Interviewer: The target is a FAS1 domain-containing protein from Pentapetalae: MALPSLFILLFLLGFAESQSFTHPFNRTDLQAAIGDMRAKSYYGFAMLLQMLNGTSQPTRDLTFLMPDDKELSASSISIYEVEEFLLKHAIPMPLYFNDLSHFPTGTLVPSGNSSKMIRIHNRGRGDFFVNNAQIVSANVCLNSMIKCHGVDAIIEYDN

The starting nanobody, numbered sequentially along its chain, is: DVQLVESGGGLVQAGGSLRLSCAASGFTVGDYTMYWGRQAPGKGREWVSGIMAGTTTTAYASSVKGRFTISRDNAKNTLYLQMNNLKPEDTALYYCARGDGKELFGTYWGQGTQVTVSS

Designer: Every structure and binding outcome here is a computed prediction, not a measurement.

Interviewer: Would a mutant with Glu103 to Trp and Gly106 to Trp, in the binder's CDR3, bind less well than the starting design?

Designer: Yes, it is predicted to bind far less well. Originally, Glu103 makes a backbone hydrogen bond to target Arg60, and Gly106 grazes target Pro58 and Arg60. Two large rings may crowd the loop, but the mutant has no reliable pose to show it.

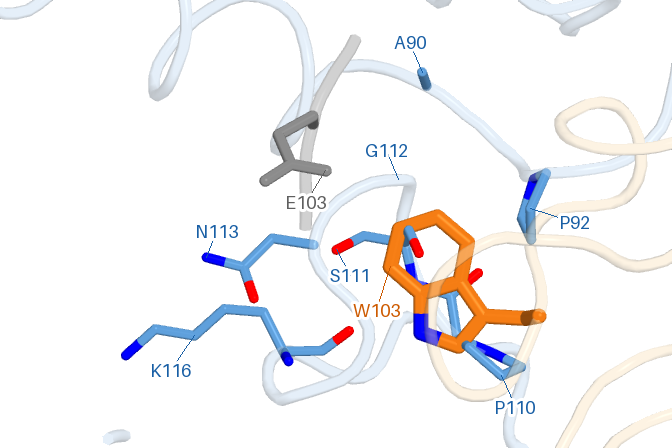
Glu103 to Trp, overlaid on the starting pose near target Pro92 and Gly112, with the old side chain gray, the new orange and the target blue. Here and below, any dashes link polar atoms that lie close in one sampled model; the text follows the consensus of the predictions, so the two can differ.

Interviewer: Does combining Gly101 to Ile, Lys102 to Asn and Gly106 to Tyr make the binder less effective?

Designer: Yes, much less, by prediction. These CDR3 positions start with only glancing contacts, including target Arg60 and Leu87. No convincing complex emerges, perhaps because the loop needs the flexibility of its glycines.

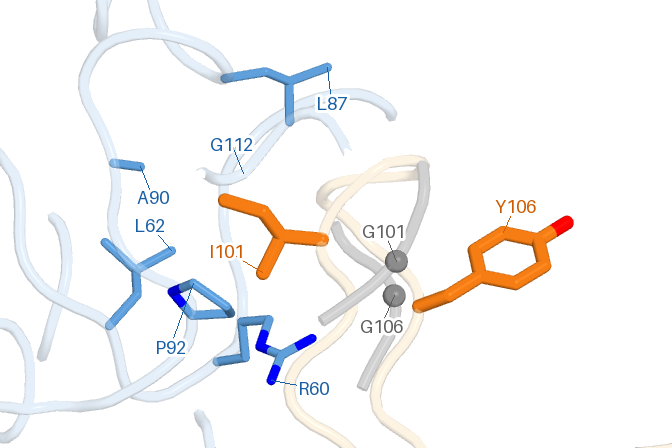
Gly101 to Ile and Gly106 to Tyr, with target Arg60, Leu87 and Gly112.

Interviewer: Is the effect of Thr33 to Glu, Gly101 to Tyr and Phe105 to Ile positive, negative or null?

Designer: Strongly negative for predicted affinity. Thr33 in CDR1 originally rests on target Met93, and Phe105 against target Leu52 and Gln57 through Thr59. A charge beside methionine or a lost ring could hurt, but the mutant's placement is too uncertain to tell.

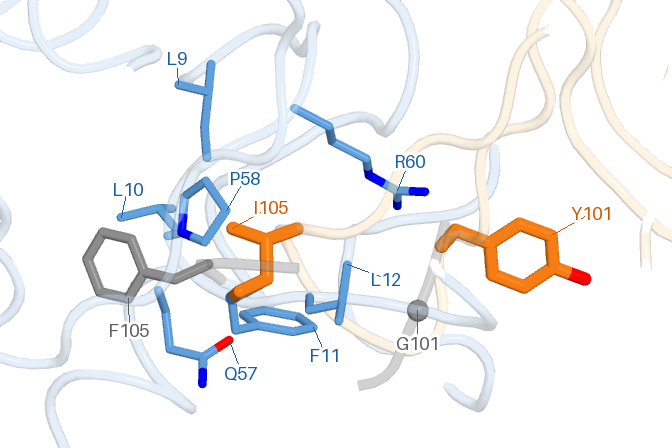
Phe105 to Ile and Gly101 to Tyr, with target Gln57, Pro58 and Arg60.

Interviewer: Is binding lower or higher after Met52 to Phe, in CDR2?

Designer: Predicted binding is much higher, and this becomes the baseline. The ring keeps methionine's contacts with target Met93, Phe103 and Val109 and adds Ile91 and Pro110, so it probably fills this hydrophobic patch better. Binder Thr57 also settles against target Phe103, while binder Glu103 loses its backbone hydrogen bond.

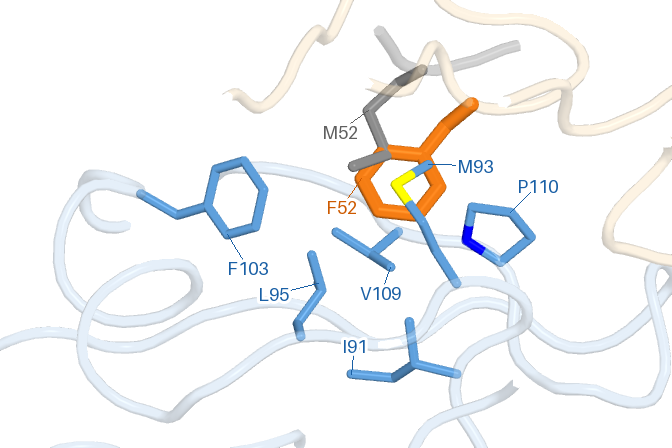
Met52 to Phe among target Ile91, Met93, Phe103, Val109 and Pro110.

Interviewer: Would Gly99 to Arg with Gly106 to Tyr bind less well than that baseline?

Designer: No, about as well in the model, so neither is kept. In CDR3, Arg99 turns a faint contact into a hydrogen bond to the target's Arg60 backbone and packing against Leu62 and Pro92. Tyr106 meets target Gln57 but gives up glycine's backbone bond to Pro58, and binder Leu104 loses its own to target Arg60. Gains and losses seem to cancel.

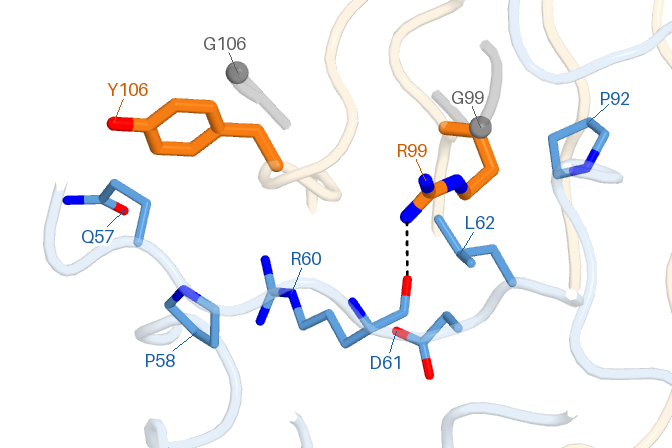
Gly99 to Arg and Gly106 to Tyr, with target Gln57, Arg60, Leu62 and Pro92.

Interviewer: Do Lys102 to Asn, Glu103 to Ser and Phe105 to Trp make the binder less effective?

Designer: No, it is predicted to be more effective, and all three carry forward. Lys102 only brushes target Leu87, whereas Asn102 hydrogen bonds to target Gly112 and Ser114. Ser103 regains the backbone bond to target Arg60, and the broader Trp105 adds target Gln57 to Leu52 and Thr59. Any of them could contribute.

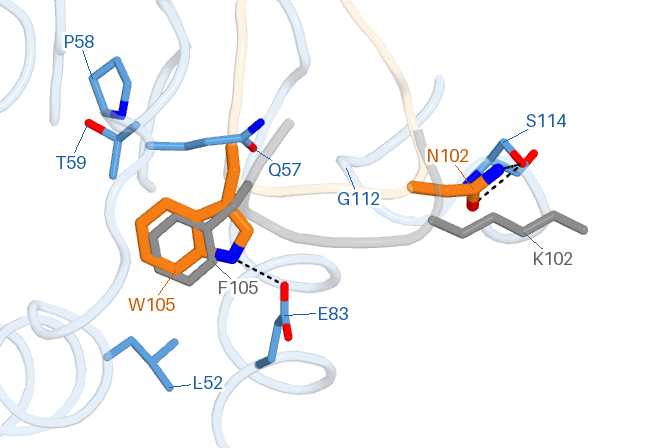
Phe105 to Trp and Lys102 to Asn, with target Leu52, Gln57, Gly112 and Ser114.

Interviewer: Is the effect of Gly101 to Ile with Gly106 to Leu positive, negative or null?

Designer: The computed effect is strongly negative. Ile101 reaches target Ser114 and Leu106 touches target Thr22 and Pro58, but Gly106's backbone bond to Pro58 goes, as does binder Tyr35's packing against target Asp61. The new contacts may come at the cost of loop strain.

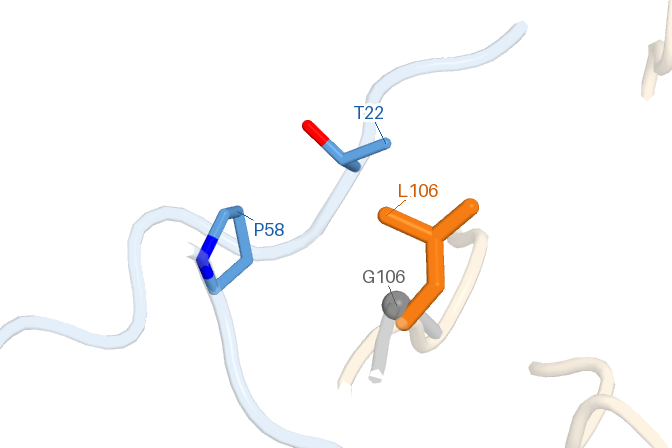
Gly106 to Leu beside target Thr22 and Pro58.

Interviewer: Is binding lower or higher after Tyr35 to Phe, Phe52 to Met and Thr57 to Lys?

Designer: Far lower, as modelled, with no dependable pose. In the baseline, Tyr35 hydrogen bonds to target Asp61, and phenylalanine lacks the hydroxyl for that. The mutant also gives up the favorable ring at 52 and puts a charge where Thr57 meets target Phe103, so there are several suspects.

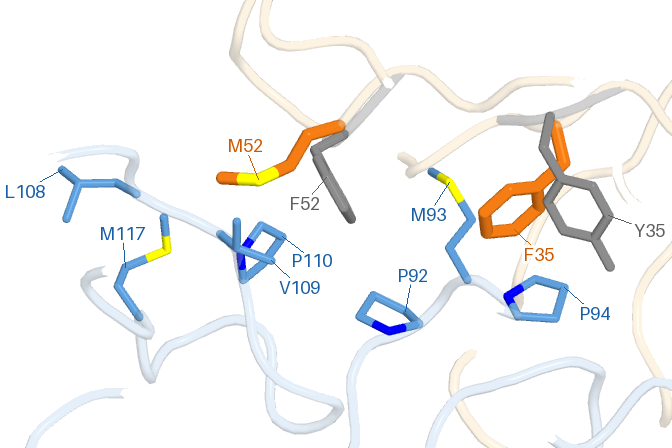
Phe52 to Met and Tyr35 to Phe, overlaid on the baseline pose near target Met93, Pro94 and Val109.

Interviewer: Would Gly50 to Ile with Thr57 to Ile, both in CDR2, bind less well?

Designer: Yes, far less well by prediction. Gly50 lies just within reach of target Met93, and Thr57 against target Phe103. A branched side chain may not fit at 50, though the mutant cannot be placed well enough to check.

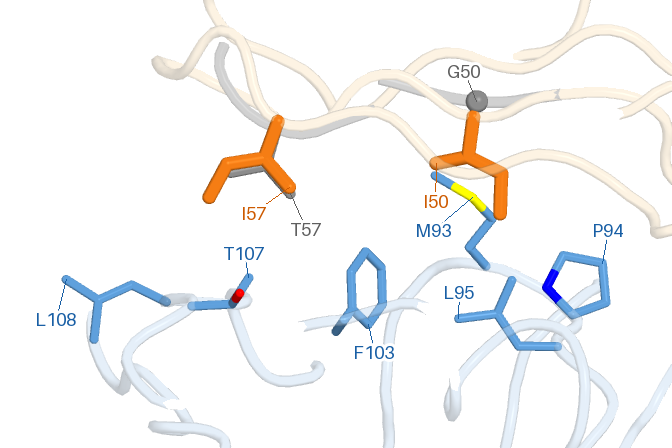
Thr57 to Ile and Gly50 to Ile, overlaid on the baseline pose near target Met93 and Phe103.

Interviewer: Do Ile51 to Leu, Phe52 to Thr and Gly99 to Tyr make the binder less effective?

Designer: Yes, expected binding falls sharply, and the pose is unresolved. Ile51 and Gly99 hardly touch the target beforehand. Threonine is probably too small and polar to replace Phe52 on the patch around target Met93, but its effect isn't isolated.

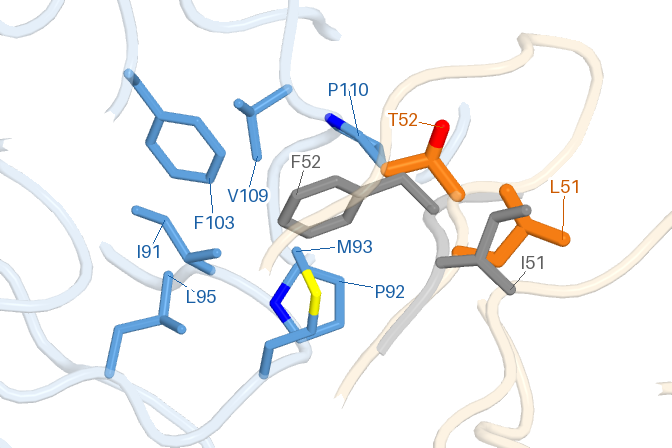
Phe52 to Thr and Ile51 to Leu, with target Ile91, Met93 and Val109.

Interviewer: Is the effect of Gly99 to Arg with Gly101 to Pro positive, negative or null?

Designer: Positive for predicted affinity, and both join the baseline. Where glycine makes little contact, Arg99 forms a salt bridge with target Asp61 and bonds to its backbone, although binder Arg45 loses its bridge to that aspartate. Binder Trp105 gains target Leu49 and Arg60. Pro101 only skims target Gly112 and Ser114; it may stiffen the loop, but the credit belongs to the pair.

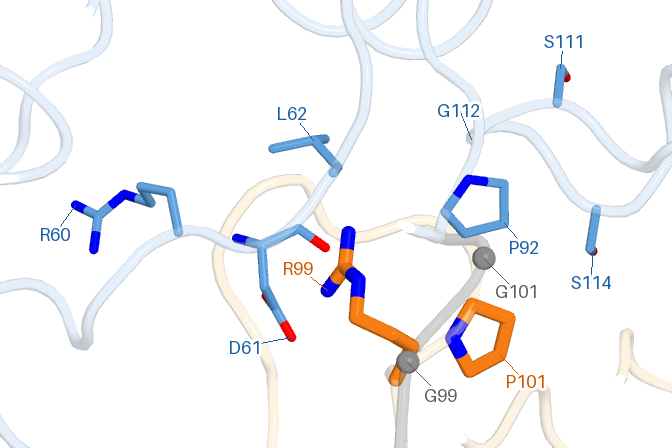
Gly99 to Arg and Gly101 to Pro, with target Asp61, Gly112 and Ser114.

Interviewer: Is binding lower or higher after Gly50 to Tyr alone?

Designer: Much lower in the prediction, which finds no trustworthy arrangement. Glycine scarcely contacts target Met93, so its value is probably its small size, which fits the isoleucine mutant too.

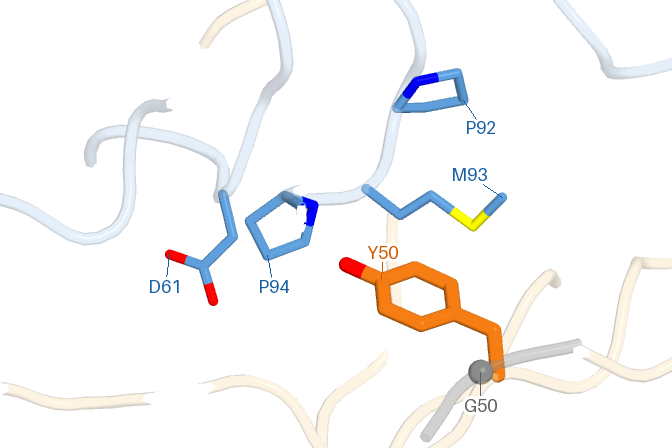
Gly50 to Tyr near target Asp61, Met93 and Pro94.

Interviewer: Would Thr57 to Ile, Trp105 to Phe and Gly106 to Tyr together bind less well?

Designer: Yes, modelled binding is far weaker. Ile57 keeps the contact with target Phe103, and Tyr106 picks up target Gln57. But Trp105 in this baseline lies against target Leu30, Leu49, Arg60 and Phe64, while phenylalanine sits instead by Leu52, Gln57 and Pro58. Leaving that largely hydrophobic site may matter, as may binder Arg99 losing its bond to the target backbone.

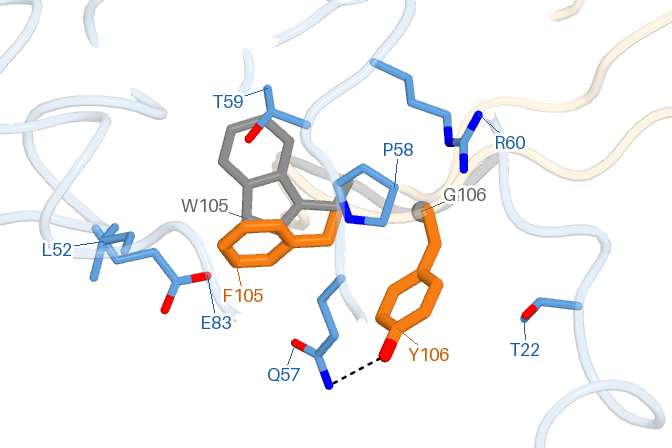
Trp105 to Phe and Gly106 to Tyr, with target Leu52, Gln57 and Pro58.

Interviewer: Do Thr56 to Asp, Trp105 to Phe and Thr107 to Asp make the binder less effective?

Designer: Yes, predicted binding drops. Position 56 has no stable contact either way, and Phe105 again leaves tryptophan's site for target Gln57 and Pro58. Asp107 trades threonine's hydrogen bond to target Asp61 for a salt bridge with Arg60. Binder Tyr35 also loses Asp61, though binder Arg45 regains it. The new salt bridges apparently don't cover the losses.

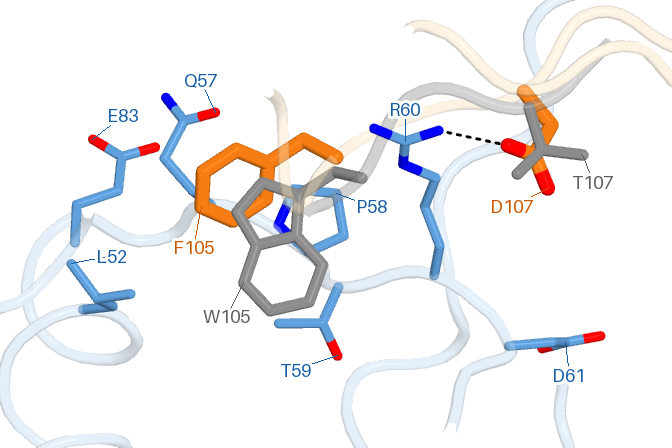
Trp105 to Phe and Thr107 to Asp, with target Gln57, Pro58, Arg60 and Asp61.

Interviewer: Is the effect of Asn102 to Leu positive, negative or null?

Designer: Negative, as computed. Leucine is similar in size but nonpolar, and only grazes the target. The hydrogen bonds to target Gly112 and Ser114 disappear, along with binder Arg99's bond to the target backbone. This single mutation suggests that asparagine's polar contacts help anchor CDR3.

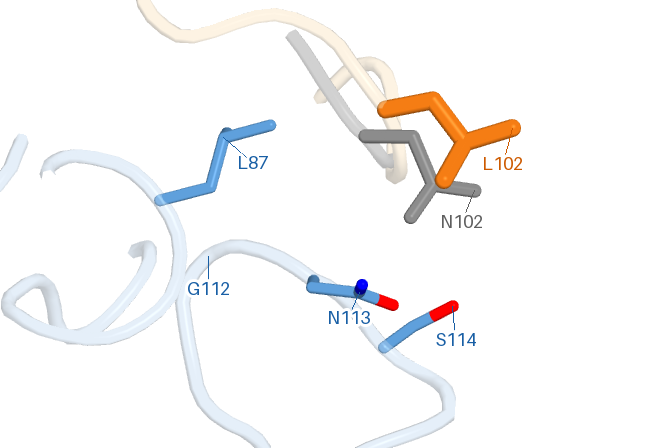
Asn102 to Leu near target Leu87, Gly112, Asn113 and Ser114.

Interviewer: Which design is best overall?

Designer: The one carrying Met52 to Phe, Gly99 to Arg, Gly101 to Pro, Lys102 to Asn, Glu103 to Ser and Phe105 to Trp. Its interface is confidently modelled, and it is predicted to bind far better than the start: DVQLVESGGGLVQAGGSLRLSCAASGFTVGDYTMYWGRQAPGKGREWVSGIFAGTTTTAYASSVKGRFTISRDNAKNTLYLQMNNLKPEDTALYYCARRDPNSLWGTYWGQGTQVTVSS

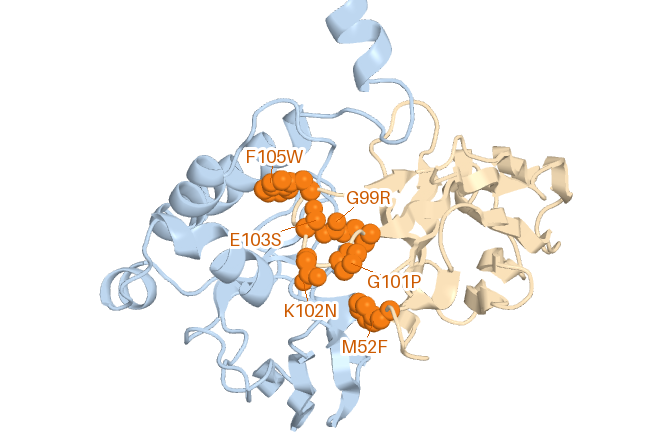
The final complex, with the target pale blue, the binder pale orange and the mutated side chains as orange spheres.

Interviewer: What does this target want from a binder?

Designer: The predictions favor covering two hydrophobic areas. One takes an aromatic ring at binder position 52, against target Ile91, Met93, Val109 and Pro110, with framework Trp47 nearby on target Pro94 and Leu95. The other takes binder Leu104 and the large Trp105, against target Phe64 and neighboring leucines. They also favor polar partners: binder Tyr35, a positive Arg99 and Thr107 around target Asp61, and binder Asn102 for target Gly112 and Ser114.

They disfavor bulk at binder position 50 and leucine at 102. Mutants with smaller residues at 52 or 105, or isoleucine or tyrosine at 101, also fare poorly, and none replacing Gly106 improves on its baseline, though that evidence comes from combined mutations.